User: The target is a bacterial cupin type-2 domain-containing protein.

Target sequence: MIKKAKDLPIDLEPNLKGGKDTVRIVNILQKNEMYGTGRLFGVSIIPPGGSIGQHTHVGDFETYYILKGKALVNDNGNICELGPGDMTQCKEGDFHSIENIGDVDLEYLAVILYSVKE

Starting minibinder sequence: GKVLSLEEILERVPSDLRDDIEHIFERAPEIKELGIEVVSPEDIKGALGTDDPEIVKNVLEAVQEKLANQ

Computed backbone of the complex, before any changes:
């Protein structure tokens, strides 16, 4: 399977999880292309001052990898500023939020995988 | 009270909640088998990131009914 960037589906999510402004999600894989292993594999784009509100991961976990911009992340009460090349993972059962505290669009890879028994 | 189906719930919610609601509902047996309980309104509020009482109630009841029927 090959997709060109112009053909990737984009979701617009206003006030995602009670956050600010509109998050754009560029889907690298659709859910049905993840073979039941997860539900998100894409690039999230948050305008300056935008955010995703606090929420808890239940039965899954989420990883962010920062591509551009400057983020303020709250990972289960641990607050940190992240820039390009930095990562955060919200573990199953934890809560998190993210805010663009920079002056350009915040862009990061976002992946949600399901928790499974080993 | 009448417990709504997943389809009925999804027709009544903002589109940004659909993936989270489907996740909780469809994965409820696996989530329970991991030792994770989704049994209170607060569990649903946290998972969905919403305080909307009608959404929280409908999702919780649908999950409970699904688990009772497995």
């Amino acid at each position: 399977m090959i997709k060109k960037a112009k053909d990737l589906p984009i979701d617009l999510e206003p006030n995602l999880k009670g956050g600010k402004d509109t998050v754009r999600i560029v889907n690298i894989l659709q859910k049905n292309e993840m073979y039941g292993t997860g539900r998100l594999f894409g690039v999230s784009i948050i305008p300056p001052g935008g955010s995703i509100g606090q929420h808890t991961h239940v039965g899954d976990f989420e990883t962010y990898y920062i591509l551009k911009g400057k983020a303020l992340v709250n990972d289960n009460g641990n607050i940190c500023e992240l820039g390009p090349g930095d990562m955060t993972q919200c573990k199953e059962g934890d809560f998190h939020s993210i805010e663009n505290i920079g002056d350009v669009d915040l862009e990061y890879l976002a992946v949600i995988l399901y928790s499974v028994k080993e | 009270g009448k417990v709504l189906s997943l389809e009925e719930i999804l027709e009544r919610v903002p589109s940004d909640l659909r993936d989270d609601i489907e996740h909780i509902f469809e994965r409820a047996p696996e989530i329970k088998e991991l030792g994770i309980e989704v049994v209170s309104p607060e569990d649903i509020k946290g998972a969905l990131g919403t305080d909307d009482p009608e959404i929280v109630k409908n999702v919780l009841e649908a999950v409970q009914e699904k688990l009772a029927n497995q």

Advisor: All structures and binding effects here are computed rather than measured, so they may be mistaken.

User: In the binder's second helix, I31 rests against target V58 and G59, and L34 against target S115, V116 and K117. Does I31P+L34N weaken or strengthen the association?

Advisor: It is predicted to weaken it greatly compared with the starting design, our reference. No reliable bound arrangement emerges. Proline probably disrupts the helix, and asparagine offers less hydrophobic surface than leucine, but their effects cannot be separated here.

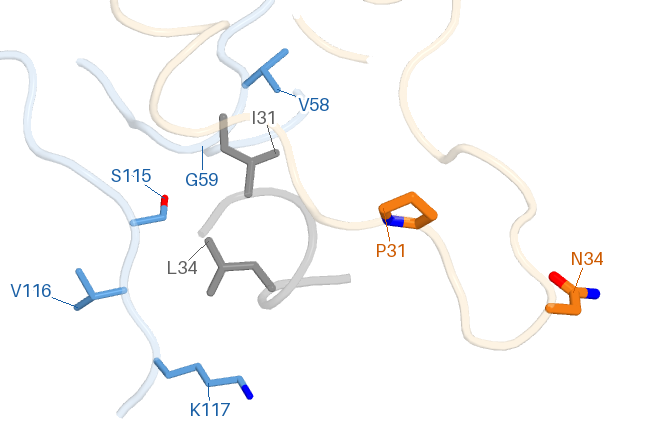
Binder I31P+L34N overlaid on the reference pose near target V58, G59, S115, V116 and K117, with old side chains gray, new ones orange and target residues blue. Here and below, any dashes link polar atoms that lie close in one sampled model; the discussion ignores those that don't recur across predictions.

User: Binder I36, in a loop, lies against target E92, and the backbone of binder L48, in the third helix, hydrogen-bonds to target K17. Is I36L+L48M going to bind worse?

Advisor: Yes, far worse in the prediction, with no dependable placement on the target. Both replacements stay hydrophobic, so side-chain shape may matter at one or both positions.

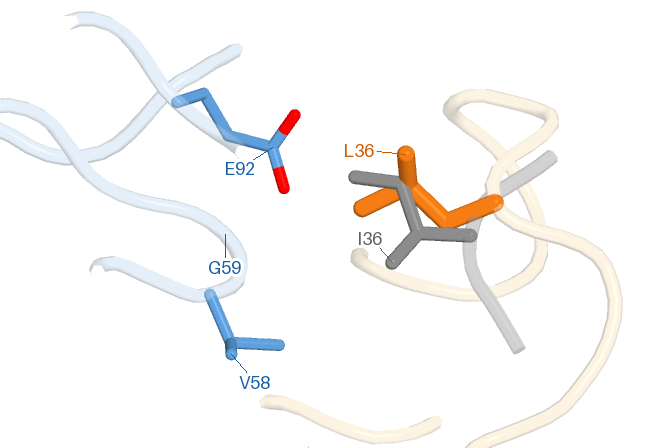
Binder I36L with target V58, G59 and E92.

User: Binder E37 is a loop residue with no consistent target contact. How does E37D alter recognition?

Advisor: Predicted recognition worsens. D37 also lacks a steady partner, and the backbone hydrogen bond from binder L48 to target K17 disappears. The shorter side chain might change the loop's shape, but the contacts give no firm explanation.

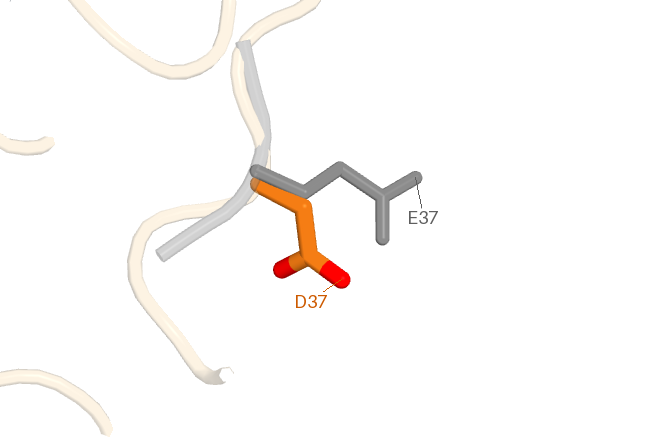
Binder E37D, with no target residue close enough to draw.

User: In the second helix, binder D20 forms salt bridges with target K17 and R39, while L34 covers target S115 through K117. What happens to binding with D20E+L34E?

Advisor: Binding is expected to decrease sharply, and the complex is too uncertain to assign contacts. E20 keeps the charge but may reach too far for the salt bridges, while E34 puts a charge where leucine supplies hydrophobic packing. Either could be responsible.

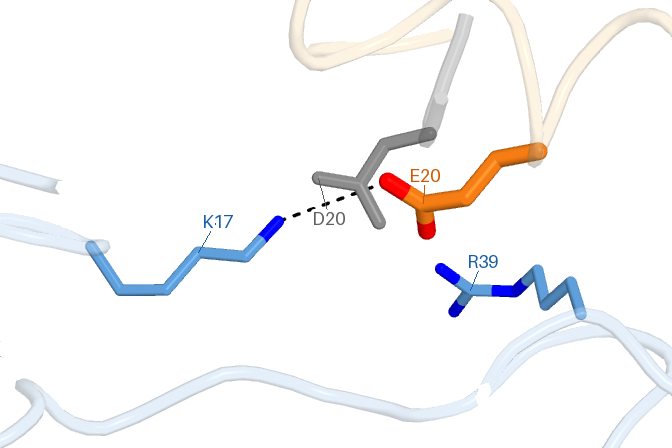
Binder D20E with target K17 and R39.

User: Binder H23, also in the second helix, nestles against target R39, D60 and Y114, hydrogen-bonding to D60 and the backbone of target V58. Is H23F a stronger binder?

Advisor: No, it is predicted to be much weaker, with no convincing docked position. Phenylalanine keeps a ring but lacks histidine's nitrogens. This single replacement suggests that the site needs hydrogen bonds as well as packing.

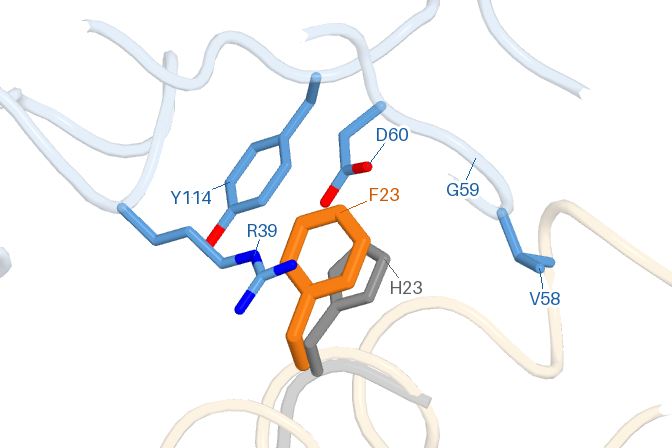
Binder H23F overlaid on the reference pose near target R39, V58, G59, D60 and Y114.

User: Further along that helix, binder E33 only grazes target K117. Does E33D weaken or strengthen the association?

Advisor: It weakens the computed association greatly, leaving the binder's placement unresolved. Such a light contact hardly explains so large a loss. Aspartate may fall short of the lysine, and it generally supports helices less well than glutamate.

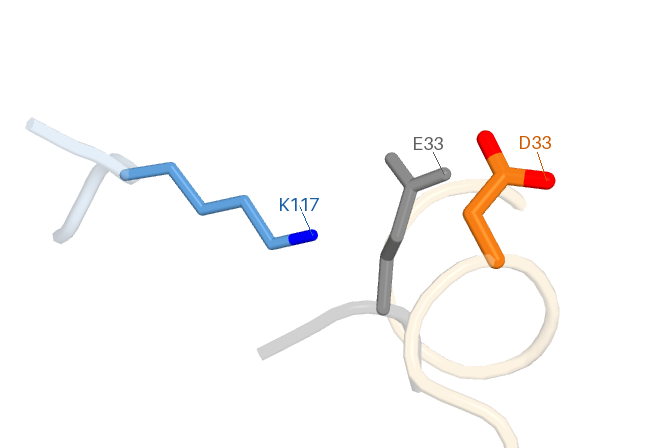
Binder E33D overlaid on the reference pose near target K117.

User: Binder G46, in the third helix, shares a backbone-to-backbone hydrogen bond with target T56. Is G46E going to bind worse?

Advisor: Yes, it is modelled as far worse, and no trustworthy complex results. Glycine has no side chain, which probably lets the two backbones meet comfortably. A larger residue may crowd or strain that junction.

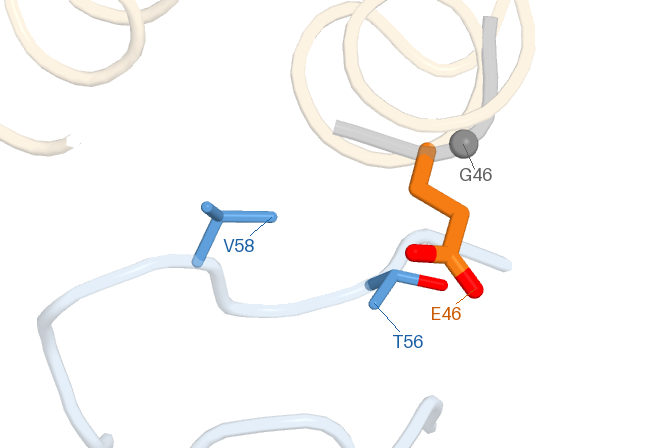
Binder G46E overlaid on the reference pose near target T56 and V58.

User: How does I36K+G46H alter recognition, given that binder I36 leans on target E92 and G46 bonds to target T56?

Advisor: Predicted recognition worsens greatly. Lysine could in principle pair with target E92, but there is no credible bound structure to support that. Bulk at binder position 46 may be enough to explain the loss, as with G46E, so the lysine's own effect is unknown.

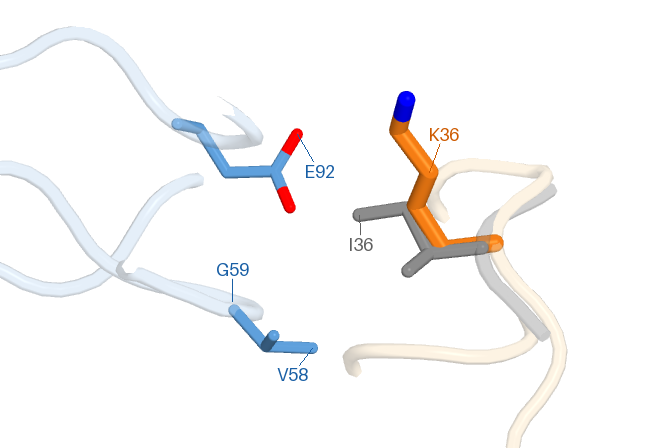
Binder I36K with target V58, G59 and E92.

User: Binder L34 meets target S115 through K117, and the L48 backbone bonds to target K17. Suppose I introduce L34F+L48V. What happens to binding?

Advisor: Computed binding decreases steeply, with no well-defined interface, so the starting design is still the reference. Phenylalanine may fit poorly in leucine's place, and valine, which branches next to the backbone, may unsettle the third helix.

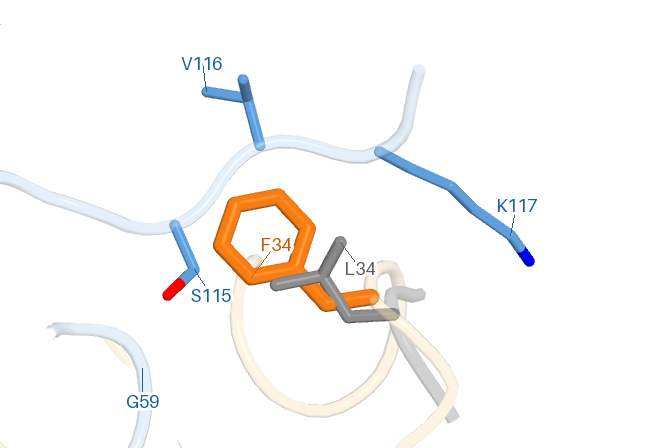
Binder L34F with target G59, S115, V116 and K117.

User: In the second helix, binder D16 sits against target L16, and binder I31 against target V58 and G59. Is D16S+I31M a stronger binder?

Advisor: Yes, it is predicted to be much stronger and becomes the reference. S16 lightly brushes target E13, P14 and L16, while M31 keeps isoleucine's partners. Binder L48 loses its hydrogen bond to target K17, so that bond appears dispensable. Removing a negative charge near target E13 may relieve repulsion, though this design alone cannot assign the credit.

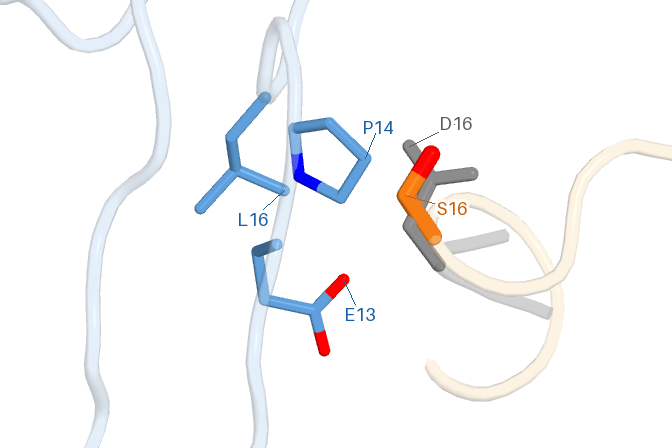
Binder D16S with target E13, P14 and L16.

User: Binder I24, in the second helix, just reaches target V58, and D43, in the third, has no lasting target contact. Does I24L+D43A weaken or strengthen the association?

Advisor: It strengthens the predicted association, and both replacements join the reference. L24 now packs against target V58, and A43 touches it lightly. Leucine's shape may suit that valine better, and alanine may be a more compatible neighbour for it than a charged aspartate. Either or both could help.

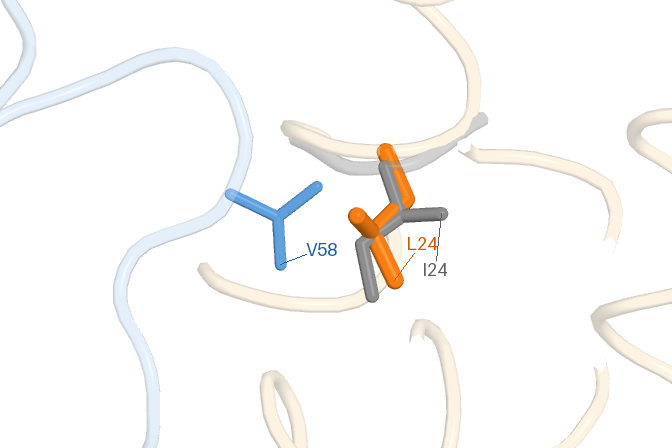
Binder I24L with target V58.

User: In the binder's loops, E37 now skims target V58, and G49 skims target K17, Q54 and H55. Is E37D+G49P going to bind worse?

Advisor: Yes, far worse by prediction, and the binder shifts. D37 has no stable contact, and P49 only grazes target R39. Binder D20 trades its salt bridges with target K17 and R39 for one with target K31. Binder H23 leaves target R39, while binder R27 gains hydrogen bonds to the backbones of target G59 and S115. These gains apparently fail to compensate. Proline may restrict the loop, but E37D is already unfavourable alone in the starting design.

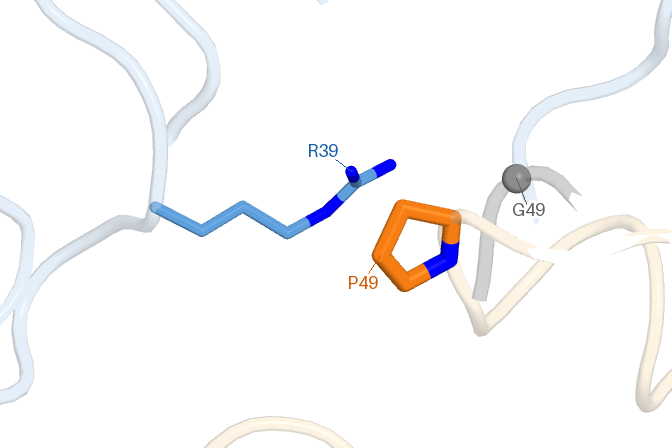
Binder G49P near target R39, with the reference binder overlaid on the new pose.

User: Binder V39 sits in a loop without a regular target partner. How does V39D alter recognition?

Advisor: Predicted recognition is essentially unchanged, so the reference keeps V39. D39 has no regular partner either, which may be why the charge is tolerated. New packing of binder I36 against target G59, and binder V38 against target V58, brings no clear benefit.

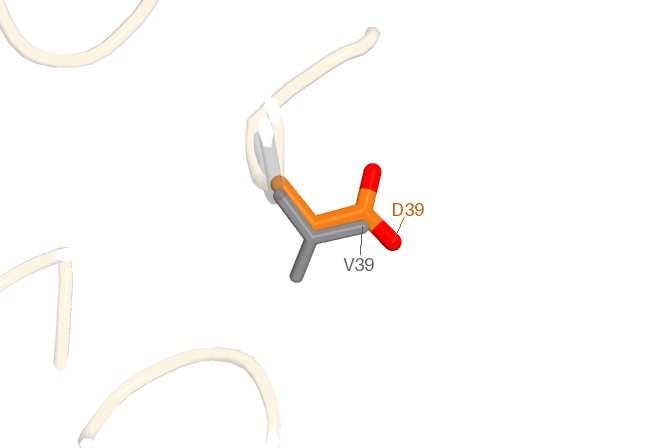
Binder V39D, with no target residue near enough to show.

User: Binder L24 and third-helix A47 both press on target V58, and the A47 backbone hydrogen-bonds to target K17. What happens to binding if I introduce L24I+A47F?

Advisor: Expected binding decreases greatly, and the binder has no reliable placement. Restoring isoleucine may loosen the packing around target V58, while phenylalanine may be too large for alanine's space.

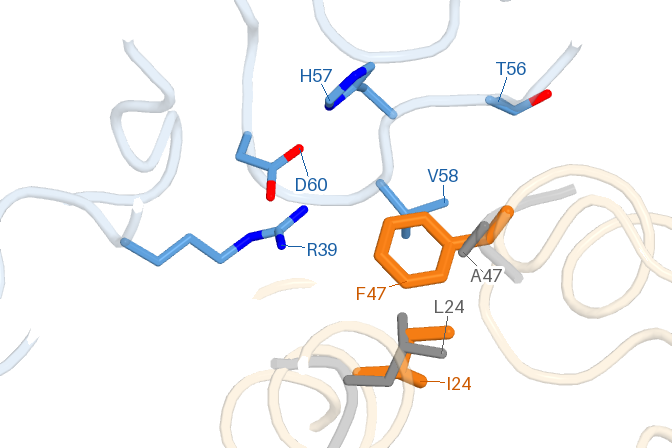
Binder L24I+A47F with target R39, T56, H57, V58 and D60.

User: Binder M31 lies against target V58 and G59. Is M31I, which restores the starting residue, a stronger binder?

Advisor: Yes, it is computed to be stronger and becomes the reference. I31 touches the same residues, so the contacts do not explain the gain, though its branched shape may fit more snugly. This suggests that D16S drives the improvement in D16S+I31M, with the caveat that the surrounding sequence now differs.

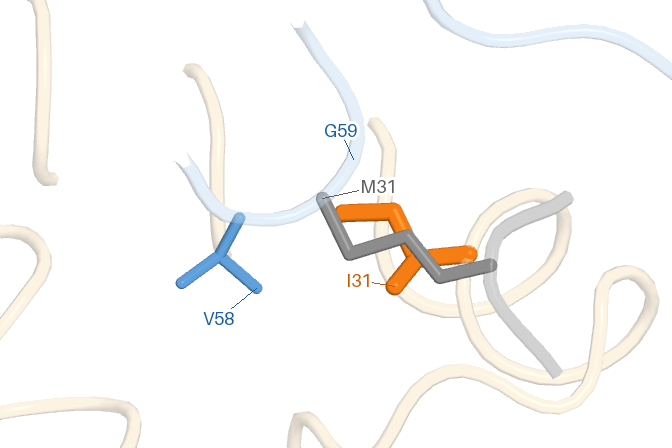
Binder M31I with target V58 and G59.

User: Binder A47 still contacts target V58 and bonds through its backbone to target K17. Does A47L weaken or strengthen the association?

Advisor: It weakens the modelled association. L47 keeps the hydrogen bond, but neither it nor binder L24 packs against target V58 any longer. The larger side chain probably disturbs the close fit around that valine, consistent with the design containing A47F.

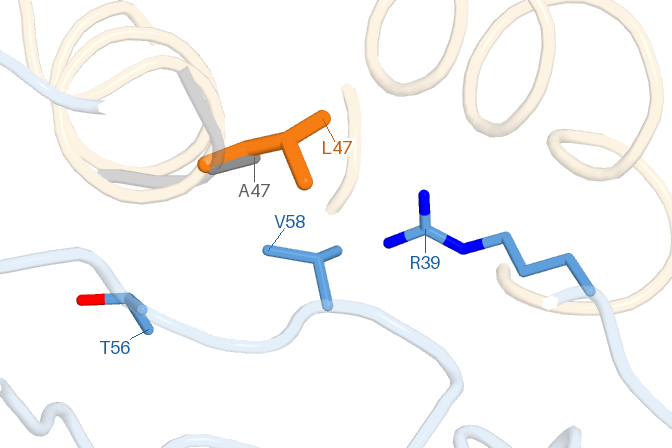
Binder A47L with target R39, T56 and V58.

User: Binder L34 spans target S115, V116 and K117, and G46 pairs with the backbone of target T56. Is L34A+G46L going to bind worse?

Advisor: Yes, predicted binding is far worse. A34 reaches only target V116, while L46 retains the bond to target T56. Reduced packing at binder position 34 is a plausible cause. Leucine at 46 may also add strain even though the bond survives.

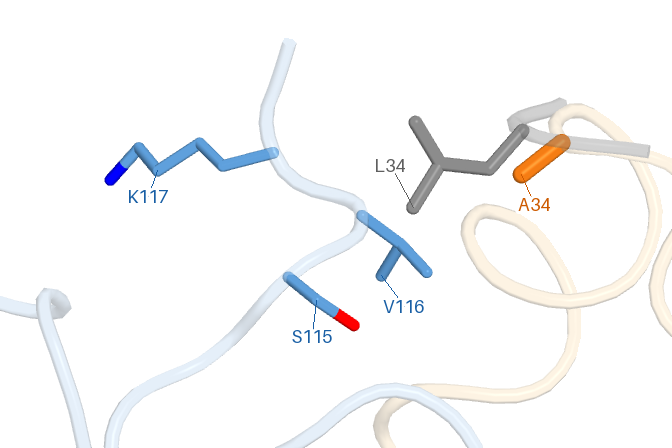
Binder L34A with target S115, V116 and K117.

User: Which design is best overall?

Advisor: The current reference, which carries D16S+I24L+D43A. It is predicted to bind far better than the start, and its interface is modelled with confidence.

Final sequence: GKVLSLEEILERVPSSLRDDIEHLFERAPEIKELGIEVVSPEAIKGALGTDDPEIVKNVLEAVQEKLANQ

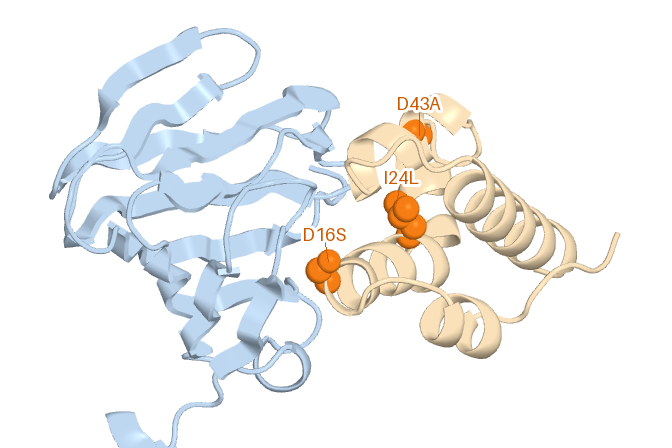
The whole final complex, with the target pale blue, the binder pale orange and side chains that differ from the start as orange spheres.

User: What does this target want from a binder?

Advisor: The predictions favour a close hydrophobic fit around target V58, supplied by binder L24, I31 and a small A47. Beside it, they favour specific polar partners: binder H23 hydrogen-bonding to target D60 and the V58 backbone, and binder D20 bridging target K17 and R39. Glycine is preferred at binder position 46, against the backbone of target T56.

Around these, binder E26 and E33 form salt bridges with target K31 and K117 respectively. Binder R27 rests on target Y114, L34 on target S115 through K117, and I36 on target E92. Small, uncharged residues appear to suit binder positions 16 and 43. The evidence is most direct at binder positions 23, 31, 33, 46 and 47, where single replacements change predicted binding. The other interface preferences rest on paired replacements or contacts alone.

The predictions argue against removing the hydrogen-bonding groups of binder H23, adding bulk at 46 or 47, or shortening E33 or E37 to aspartate. More tentatively, they favour keeping leucine at 34 and avoiding proline at 31 and 49. Matching charge or hydrophobicity is often not enough here, because side-chain length and shape also appear to matter.